The target was a NadR/Ttd14 AAA domain-containing protein: MDYRIGITGAQGSGKTTLARYIDAHYGIPYVDAGVGKLMSSLGVKVGERLPLYERLQVQMEIVRHIEMITRGVEGFVIDRTPADVMAYTLDLVGQTNEDRCIELALDIEQFCHKAAISNFNAIAGLRPGVELSSKDLARPQRGSLDRLYVARIDALMCGELTKINTLPQTGDLQVFVISEKCRTVEARARSVLRVLDRAAENIERRITGRVTFH

The starting design was a 91-residue minibinder: RRPAPRTTDPAFIRLAEELYAAFTALLPRVHPADLPIYDPVEFAVRRGRRLVRARPRGPTAAEVQWLRRIRVRLPELRVENAEARRRRARQ

Structure prediction before any mutation:
């Protein structure tokens, strides 16, 4: 079984650091999702105010891109997943009554779930366990708002991971959240790879009908 | 009944078996507090044996290059472990 790993987590949770560590130490290639570059190619600036429907269209393009770059790839670790996209989609849509936005958000959800199940064997959630730098904390108003935003996104991502894990077609996909107490990149990587190594061994036993000796 | 194992490049089989033998010889000499340092090597050894045994495809170039990096790393780890053991013996 190939190792097809997605790292999900709020901004500042250490996703890229973990993904690069897994590449450097476990030999599973890091794939940069390139979401910033994609958004620039769509003519969208960071922080630009767009109508809700257009913002949702951007989310759909992001998850289509993630699906495209992960489809049929024999091994990867990526630092943006369908769970990330769905969490941000939920944050955007809020309590809108606009039918076309609701329909698009539901379409994004369906696509996200399909992409997760089809292209990944693990999606690992990182909790916000990295404290802001002293420089960031010297801006108390911004620091407080950033913490609340991070907490909201973290809650939505954990909820999306739980939802994916309950889908009837999840199959061999391993969906889990790494404990906030697991604070080193080494421990985080070990946690992810142990889950996947165990899953790979179980699949091997199912296909071969043999007990694997250690 | 299950399919026969597919044929894998003999050079890769030797690499995977060499890593298994070297790691198995080293592991009993590693102090328990140092075991986490060896997590990537242990993973590489297990993955290499799995790639020899059960895949319908051969290893990718990236997988081969990674196992070759581990092969280079293992002698260095052996030296580092010997130094760590000497330091503990002086304490």
């Amino acid at each position: 079984m190939d190792y097809r790993i997605g790292i999900t987590g709020a901004q500042g949770s250490g996703k890229t650091t973990l993904a690069r560590y897994i590449d450097a130490h476990y030999g599973i290639p890091y794939v940069d999702a390139g979401v910033g570059k994609l958004m620039s190619s769509l003519g969208v600036k960071v922080g630009e105010r767009l109508p809700l429907y257009e913002r949702l269209q951007v989310q759909m393009e992001i998850v289509r891109h993630i699906e495209m770059i992960t489809r049929g790839v024999e091994g990867f670790v990526i630092d943006r997943t369908p769970a990330d996209v769905m969490a941000y989609t939920l944050d955007l849509v809020g309590q809108t009554n606009e039918d076309r936005c609701i329909e698009l958000a539901l379409d994004i959800e369906q696509f996200c779930h399909k992409a997760a199940i089809s292209n990944f064997n693990a999606i690992a959630g990182l909790r916000p366990g990295v404290e802001l730098s002293s420089k960031d904390l010297a801006r108390p108003q911004r620091g407080s708002l950033d913490r609340l935003y991070v907490a909201r996104i973290d809650a939505l991502m954990c909820g999306e991971l739980t939802k994916i894990n309950t889908l009837p077609q999840t199959g061999d996909l391993q969906v889990f959240v790494i404990s906030e107490k697991c604070r080193t990149v080494e421990a985080r990587a070990r946690s992810v790879l142990r889950v996947l190594d165990r899953a790979a061994e179980n699949i091997e036993r199912r296909i071969t009908g043999r007990v694997t000796f250690h | 009944r299950r399919p026969a194992p597919r044929t894998t490049d003999p050079a890769f089989i030797r690499l995977a078996e060499e890593l298994y033998a070297a790691f198995t010889a080293l592991l009993p000499r590693v102090h328990p507090a140092d075991l986490p340092i060896y997590d990537p090597v242990e993973f590489a050894v297990r993955r290499g044996r799995r790639l020899v045994r059960a895949r319908p495809r051969g290893p990718t170039a990236a997988e081969v290059q990674w196992l070759r990096r581990i092969r280079v790393r293992l002698p260095e780890l052996r030296v580092e472990n010997a130094e760590a053991r000497r330091r503990r013996a002086r304490q």

The site combined the target's Tyr3, His25, Tyr26 and Leu193 with charged residues, including Arg190 and Asp197. The binder met it mainly through helix 2. All structures and binding outcomes described here were computed, and none was measured.

## Trial 1

Editing proline 40 to valine, arginine 46 to glycine and glutamine 91 to arginine was predicted to strengthen binding greatly. In helix 2, Val40 kept proline's packing against target His25 and Tyr26, while Gly46 gave up a salt bridge to target Asp197. Position 91 remained uninvolved. The binder shifted, its Arg53 pairing with target Glu201 and its Arg57 leaving target Asp2 and Glu74. No edit could be credited alone, and all three were carried forward as the parent sequence.

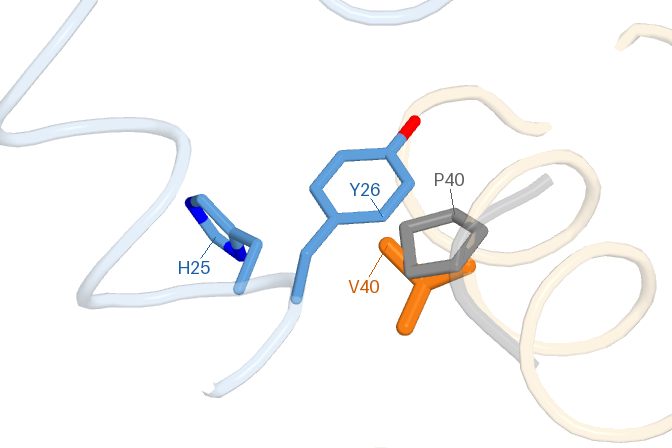
Proline 40 to valine beside target His25 and Tyr26, with the old side chain gray, the new one orange and target residues blue. The close-ups each come from a single predicted structure, whose polar contacts are dashed; only those that persist from model to model count as bonds in the text.

## Trial 2

With glycine 48 to leucine, proline 56 to alanine and alanine 82 to glutamate in place, predicted binding was weaker than for the parent sequence. None of these positions held a steady target contact before or after, so the contacts offered no explanation.

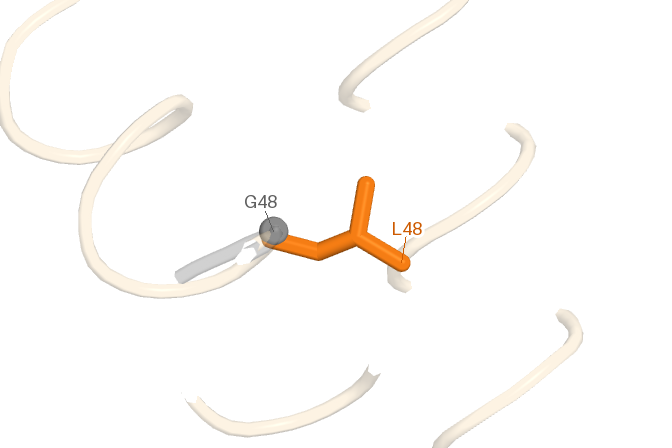
Glycine 48 to leucine, with no target residue near enough to draw.

## Trial 3

Changing alanine 21 to arginine, leucine 35 to arginine and glutamine 65 to glutamate was a large predicted loss for binding. The variant could not be placed reliably. Binder Ala21 had made no lasting contact, while Leu35 had grazed target Arg190 and Gln65 target Pro29. Arginine in the loop at position 35 may have repelled Arg190.

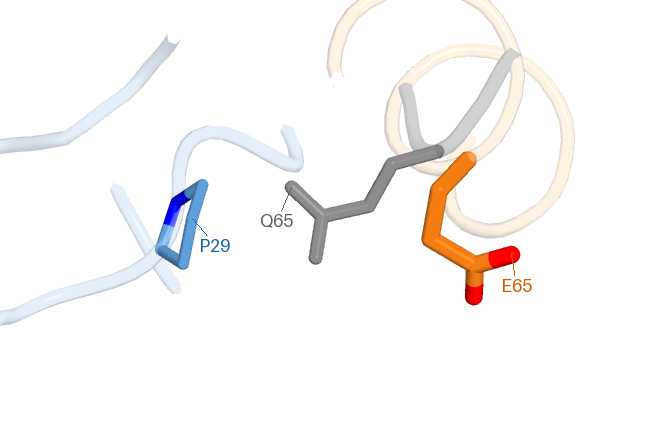
Glutamine 65 to glutamate, overlaid on the parent pose near target Pro29.

## Trial 4

Modeling suggested that, upon editing alanine 16 to leucine and leucine 35 to arginine, the binder lost much of its affinity. No dependable complex emerged. Because Ala16 in helix 1 had no steady target partner, suspicion again fell on the positive charge introduced beside target Arg190.

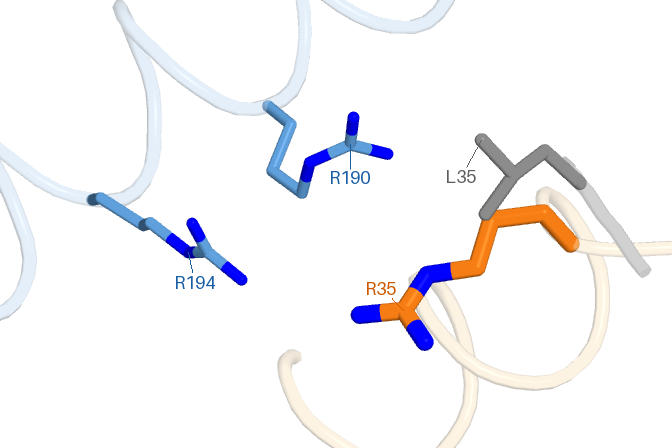
Leucine 35 to arginine near target Arg190 and Arg194.

## Trial 5

When edited by glycine 48 to leucine and alanine 82 to glutamate, the binder was expected to bind about as strongly as the parent sequence, which was retained. Neither residue engaged the target, although binder Arg73 gained a hydrogen bond to the backbone of target His25. Comparison with trial 2 implicated the replacement of binder Pro56 there, perhaps because proline stiffened its loop.

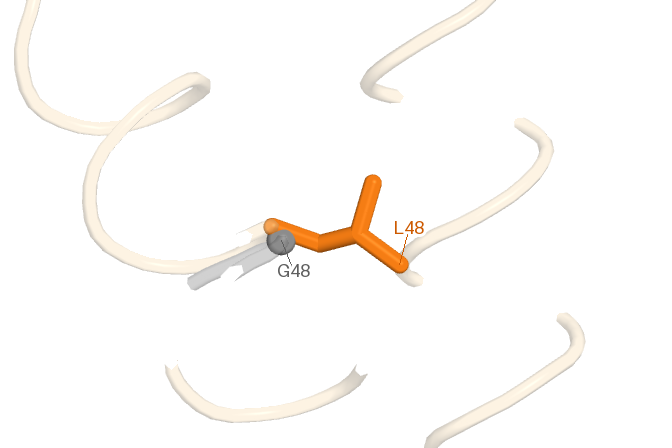
Glycine 48 to leucine, with no target residue within drawing range.

## Trial 6

With valine 40 to serine, phenylalanine 43 to tyrosine and arginine 50 to leucine, the target was predicted to be engaged far worse. In a shifted pose, Ser40 still lay against target His25 and Tyr26. Tyr43 hydrogen-bonded to target Asp197 and traded target Tyr3 for Met1. Leu50 lost arginine's hydrogen bond, salt bridge and packing with target Tyr3, Asp197 and Ala200, respectively, a plausible cause that was not isolated.

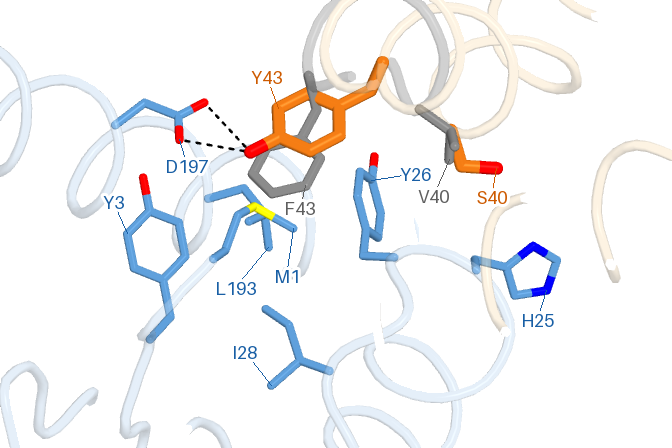
Phenylalanine 43 to tyrosine and valine 40 to serine among target Tyr3, His25, Tyr26 and Asp197.

## Trial 7

Pairing leucine 35 to arginine with alanine 82 to glutamate was a large computed loss, leaving no credible bound arrangement. Since Glu82 had been tolerated in trial 5, binder Arg35 was the likely cause, consistent with repulsion from target Arg190.

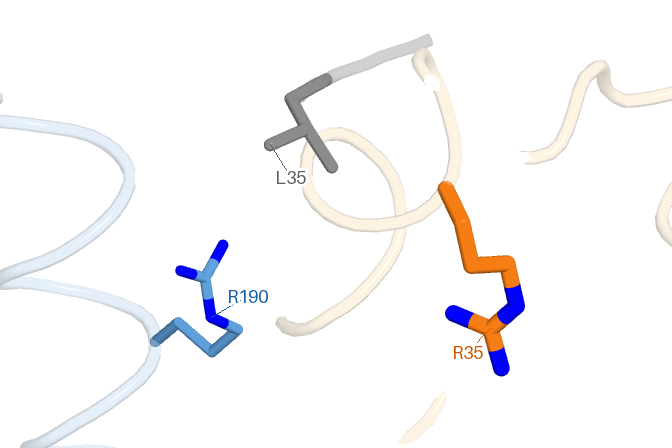
Leucine 35 to arginine, overlaid on the parent pose beside target Arg190.

## Trial 8

Upon editing valine 40 to threonine and glycine 48 to threonine, the binder lost modeled affinity. Thr40 exchanged packing against target His25 and Tyr26 for a hydrogen bond to the His25 backbone, and binder Arg73 lost its bond to that histidine. Position 48 stayed out of contact. Threonine resembles valine in shape, so its hydroxyl may have suited this aromatic patch less than a methyl group.

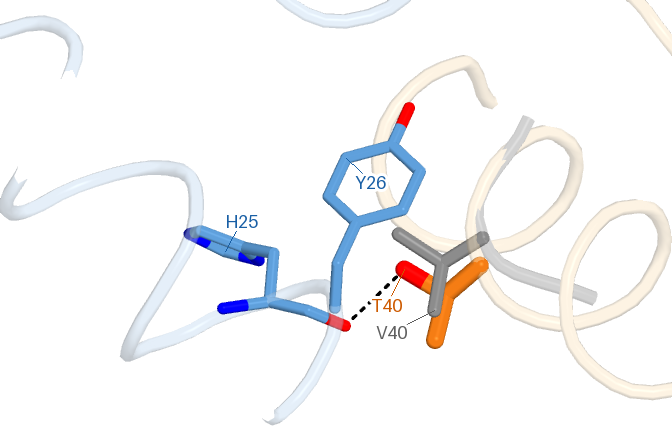
Valine 40 to threonine beside target His25 and Tyr26.

## Trial 9

Editing phenylalanine 43 to tryptophan, valine 72 to arginine and proline 75 to arginine was predicted to weaken binding greatly. The variant's placement was uncertain. Phe43 had nestled among target Tyr3, Tyr26, Leu193 and Asp197, where tryptophan may have been too bulky. The arginines, at positions previously out of contact, could also have disturbed helix 3.

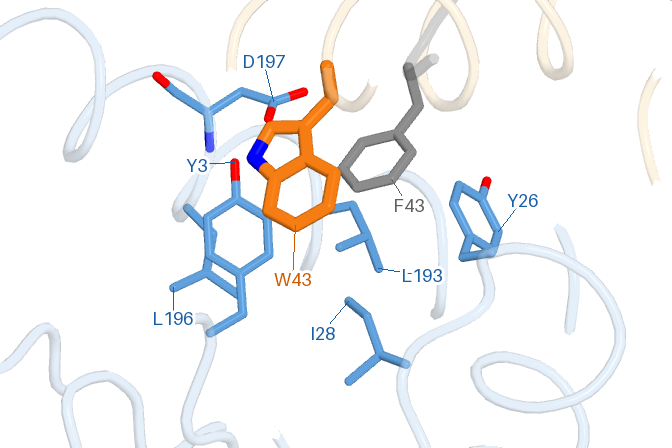
Phenylalanine 43 to tryptophan, overlaid on the parent pose among target Tyr3, Tyr26, Leu193 and Asp197.

## Trial 10

With phenylalanine 43 to tyrosine, threonine 60 to isoleucine and arginine 69 to phenylalanine, predicted engagement was far worse, and no reliable pose was found. Binder Thr60 had lacked a steady partner, but Arg69 had rested against target Gly27 and Pro29 and formed a salt bridge with Asp23, which phenylalanine cannot do. The added hydroxyl at position 43 may also have contributed.

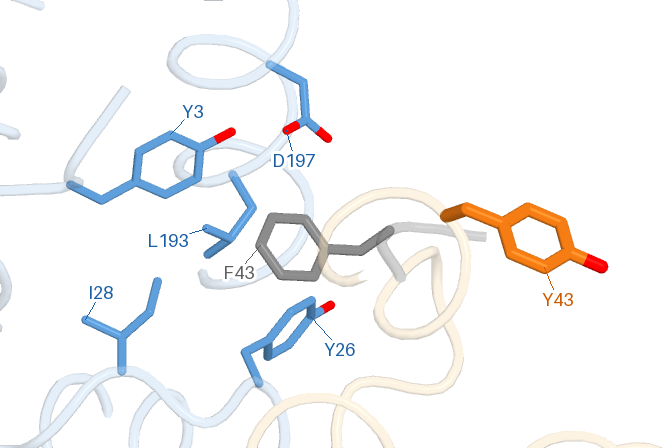
Phenylalanine 43 to tyrosine, overlaid on the parent pose among target Tyr3, Tyr26, Leu193 and Asp197.

## Trial 11

Changing arginine 1 to histidine and isoleucine 70 to tyrosine was a large predicted loss, with the complex left unresolved. Binder Arg1, despite lying against the like-charged target Arg4, had bonded to target Glu74 and the Val73 backbone. Shorter, mostly neutral histidine might have kept neither bond. Tyr70 might have crowded target His25 and Tyr26, which isoleucine had only brushed.

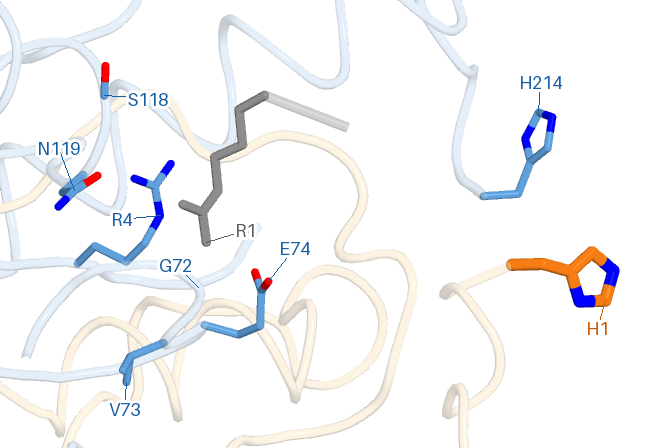
Arginine 1 to histidine, overlaid on the parent pose near target Arg4, Val73 and Glu74.

## Trial 12

Modeling suggested that, upon editing aspartate 39 to glutamate and alanine 62 to asparagine, affinity fell sharply. Glu39 preserved the packing and salt bridge with target Arg190, while Asn62 kept target Glu74 and exchanged Asp2 for Gly75. Binder Arg53 lost its salt bridge to target Glu201. These modest changes did not readily explain so large a decline.

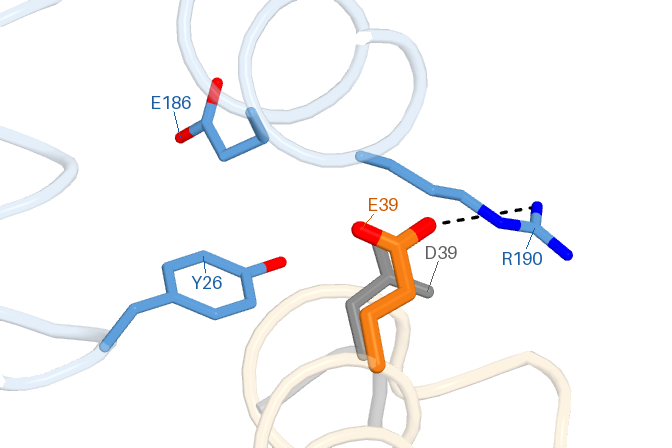
Aspartate 39 to glutamate near target Tyr26, Glu186 and Arg190.

## Trial 13

When edited by glycine 48 to leucine and proline 75 to alanine, the binder was expected to bind more strongly, and it became the parent sequence. Neither position contacted the target steadily, but binder Arg1 and Arg73 gained hydrogen bonds to the backbones of target Ser118 and His25, respectively. Replacing glycine and proline may have steadied helices 2 and 3. Leu48 had brought no gain in trial 5, which pointed to Ala75 or the combination.

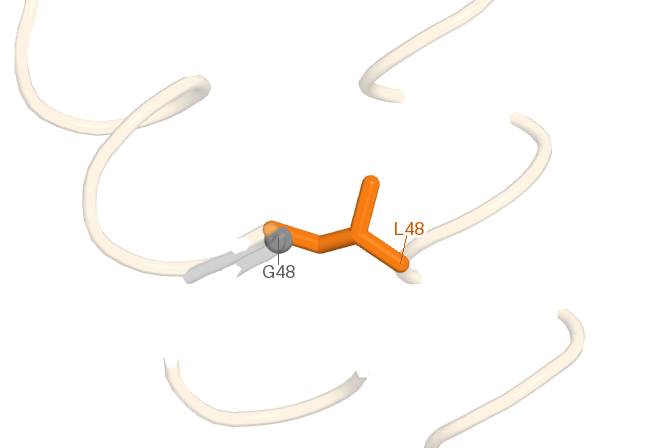
Glycine 48 to leucine, with no target residue close enough to show.

## Trial 14

With alanine 16 to leucine, threonine 24 to serine and alanine 61 to arginine, predicted binding was far worse than for the new parent sequence. The helix 1 positions remained out of contact, and Arg61 merely skimmed target Glu74. Binder Arg1, Ala4 and Thr60 lost contacts with target Ser118, Glu74 and Asp2, respectively, suggesting an indirect disturbance of the loops.

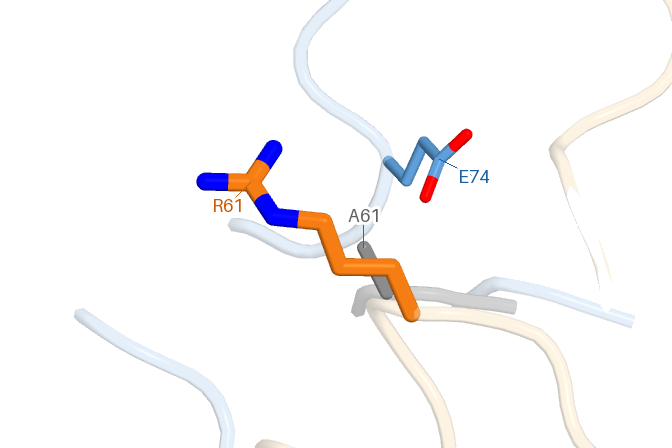
Alanine 61 to arginine beside target Glu74.

## Trial 15

Combining leucine 35 to tryptophan, glutamate 42 to alanine and arginine 69 to glutamine was a large computed loss, without a trustworthy pose. The edits removed the charges that had paired binder Glu42 with target Arg194 and binder Arg69 with target Asp23, and added bulk near target Arg190. Any of these could have mattered.

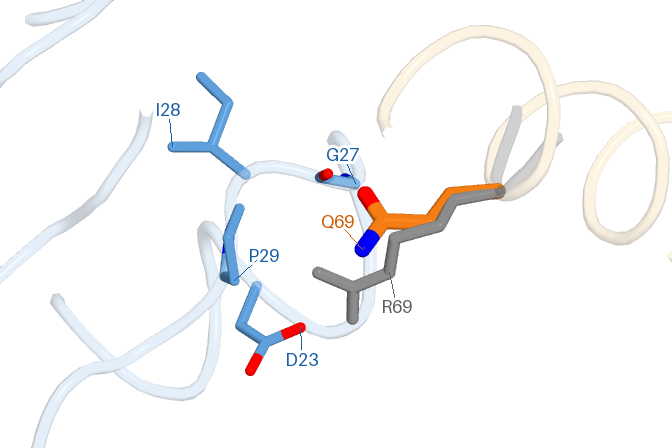
Arginine 69 to glutamine, overlaid on the parent pose near target Asp23, Gly27 and Pro29.

## Trial 16

Upon editing alanine 4 to tyrosine and phenylalanine 43 to isoleucine, the binder lost much of its modeled affinity and could not be positioned with confidence. Tyrosine may have been too large where Ala4 had touched target Glu74, and branched isoleucine may have failed to reproduce the ring's packing against target Tyr3 and Tyr26.

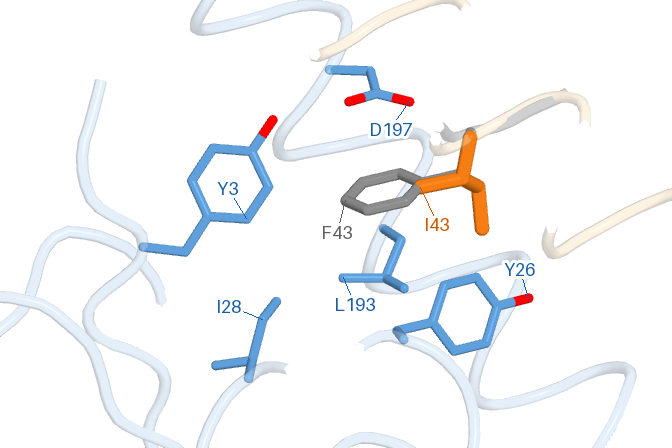
Phenylalanine 43 to isoleucine, overlaid on the parent pose among target Tyr3, Tyr26, Leu193 and Asp197.

## The resulting design

The best design carried the edits of trials 1 and 13 and was predicted to bind far more strongly than the start: RRPAPRTTDPAFIRLAEELYAAFTALLPRVHPADLPIYDVVEFAVGRLRRLVRARPRGPTAAEVQWLRRIRVRLAELRVENAEARRRRARR

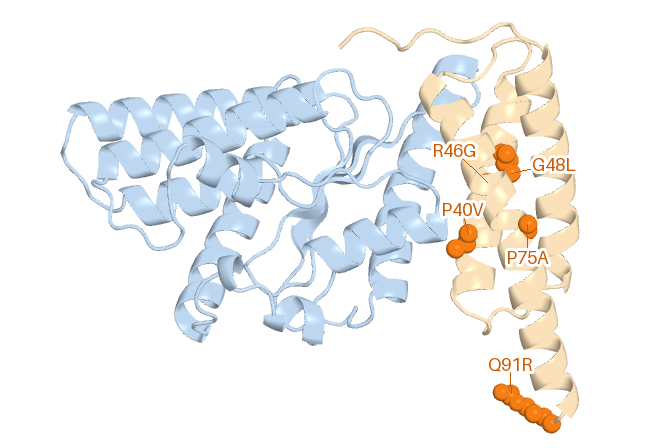
The final complex, with the target pale blue, the binder pale orange and side chains differing from the start as orange spheres.

The predictions favored a nonpolar center on helix 2, with Val40 against target His25 and Tyr26, and Phe43 among target Tyr3, Tyr26 and Leu193. Complementary charges surrounded it: binder Asp39 and Glu42 faced target Arg190 and Arg194, binder Arg49 and Arg50 faced the target's Asp197 and Glu201 patch, and binder Arg69 met target Asp23. Binder Arg1 and Arg73 added hydrogen bonds to the target backbone. Away from the interface, the predictions favored helix-forming residues at positions 48 and 75 together.

They argued against arginine at binder position 35, polar residues at 40, replacing Phe43, enlarging Ala4 or Ala62, and removing the charges at 1, 42, 50 or 69. Because those edits always came with others, each preference remained an inference.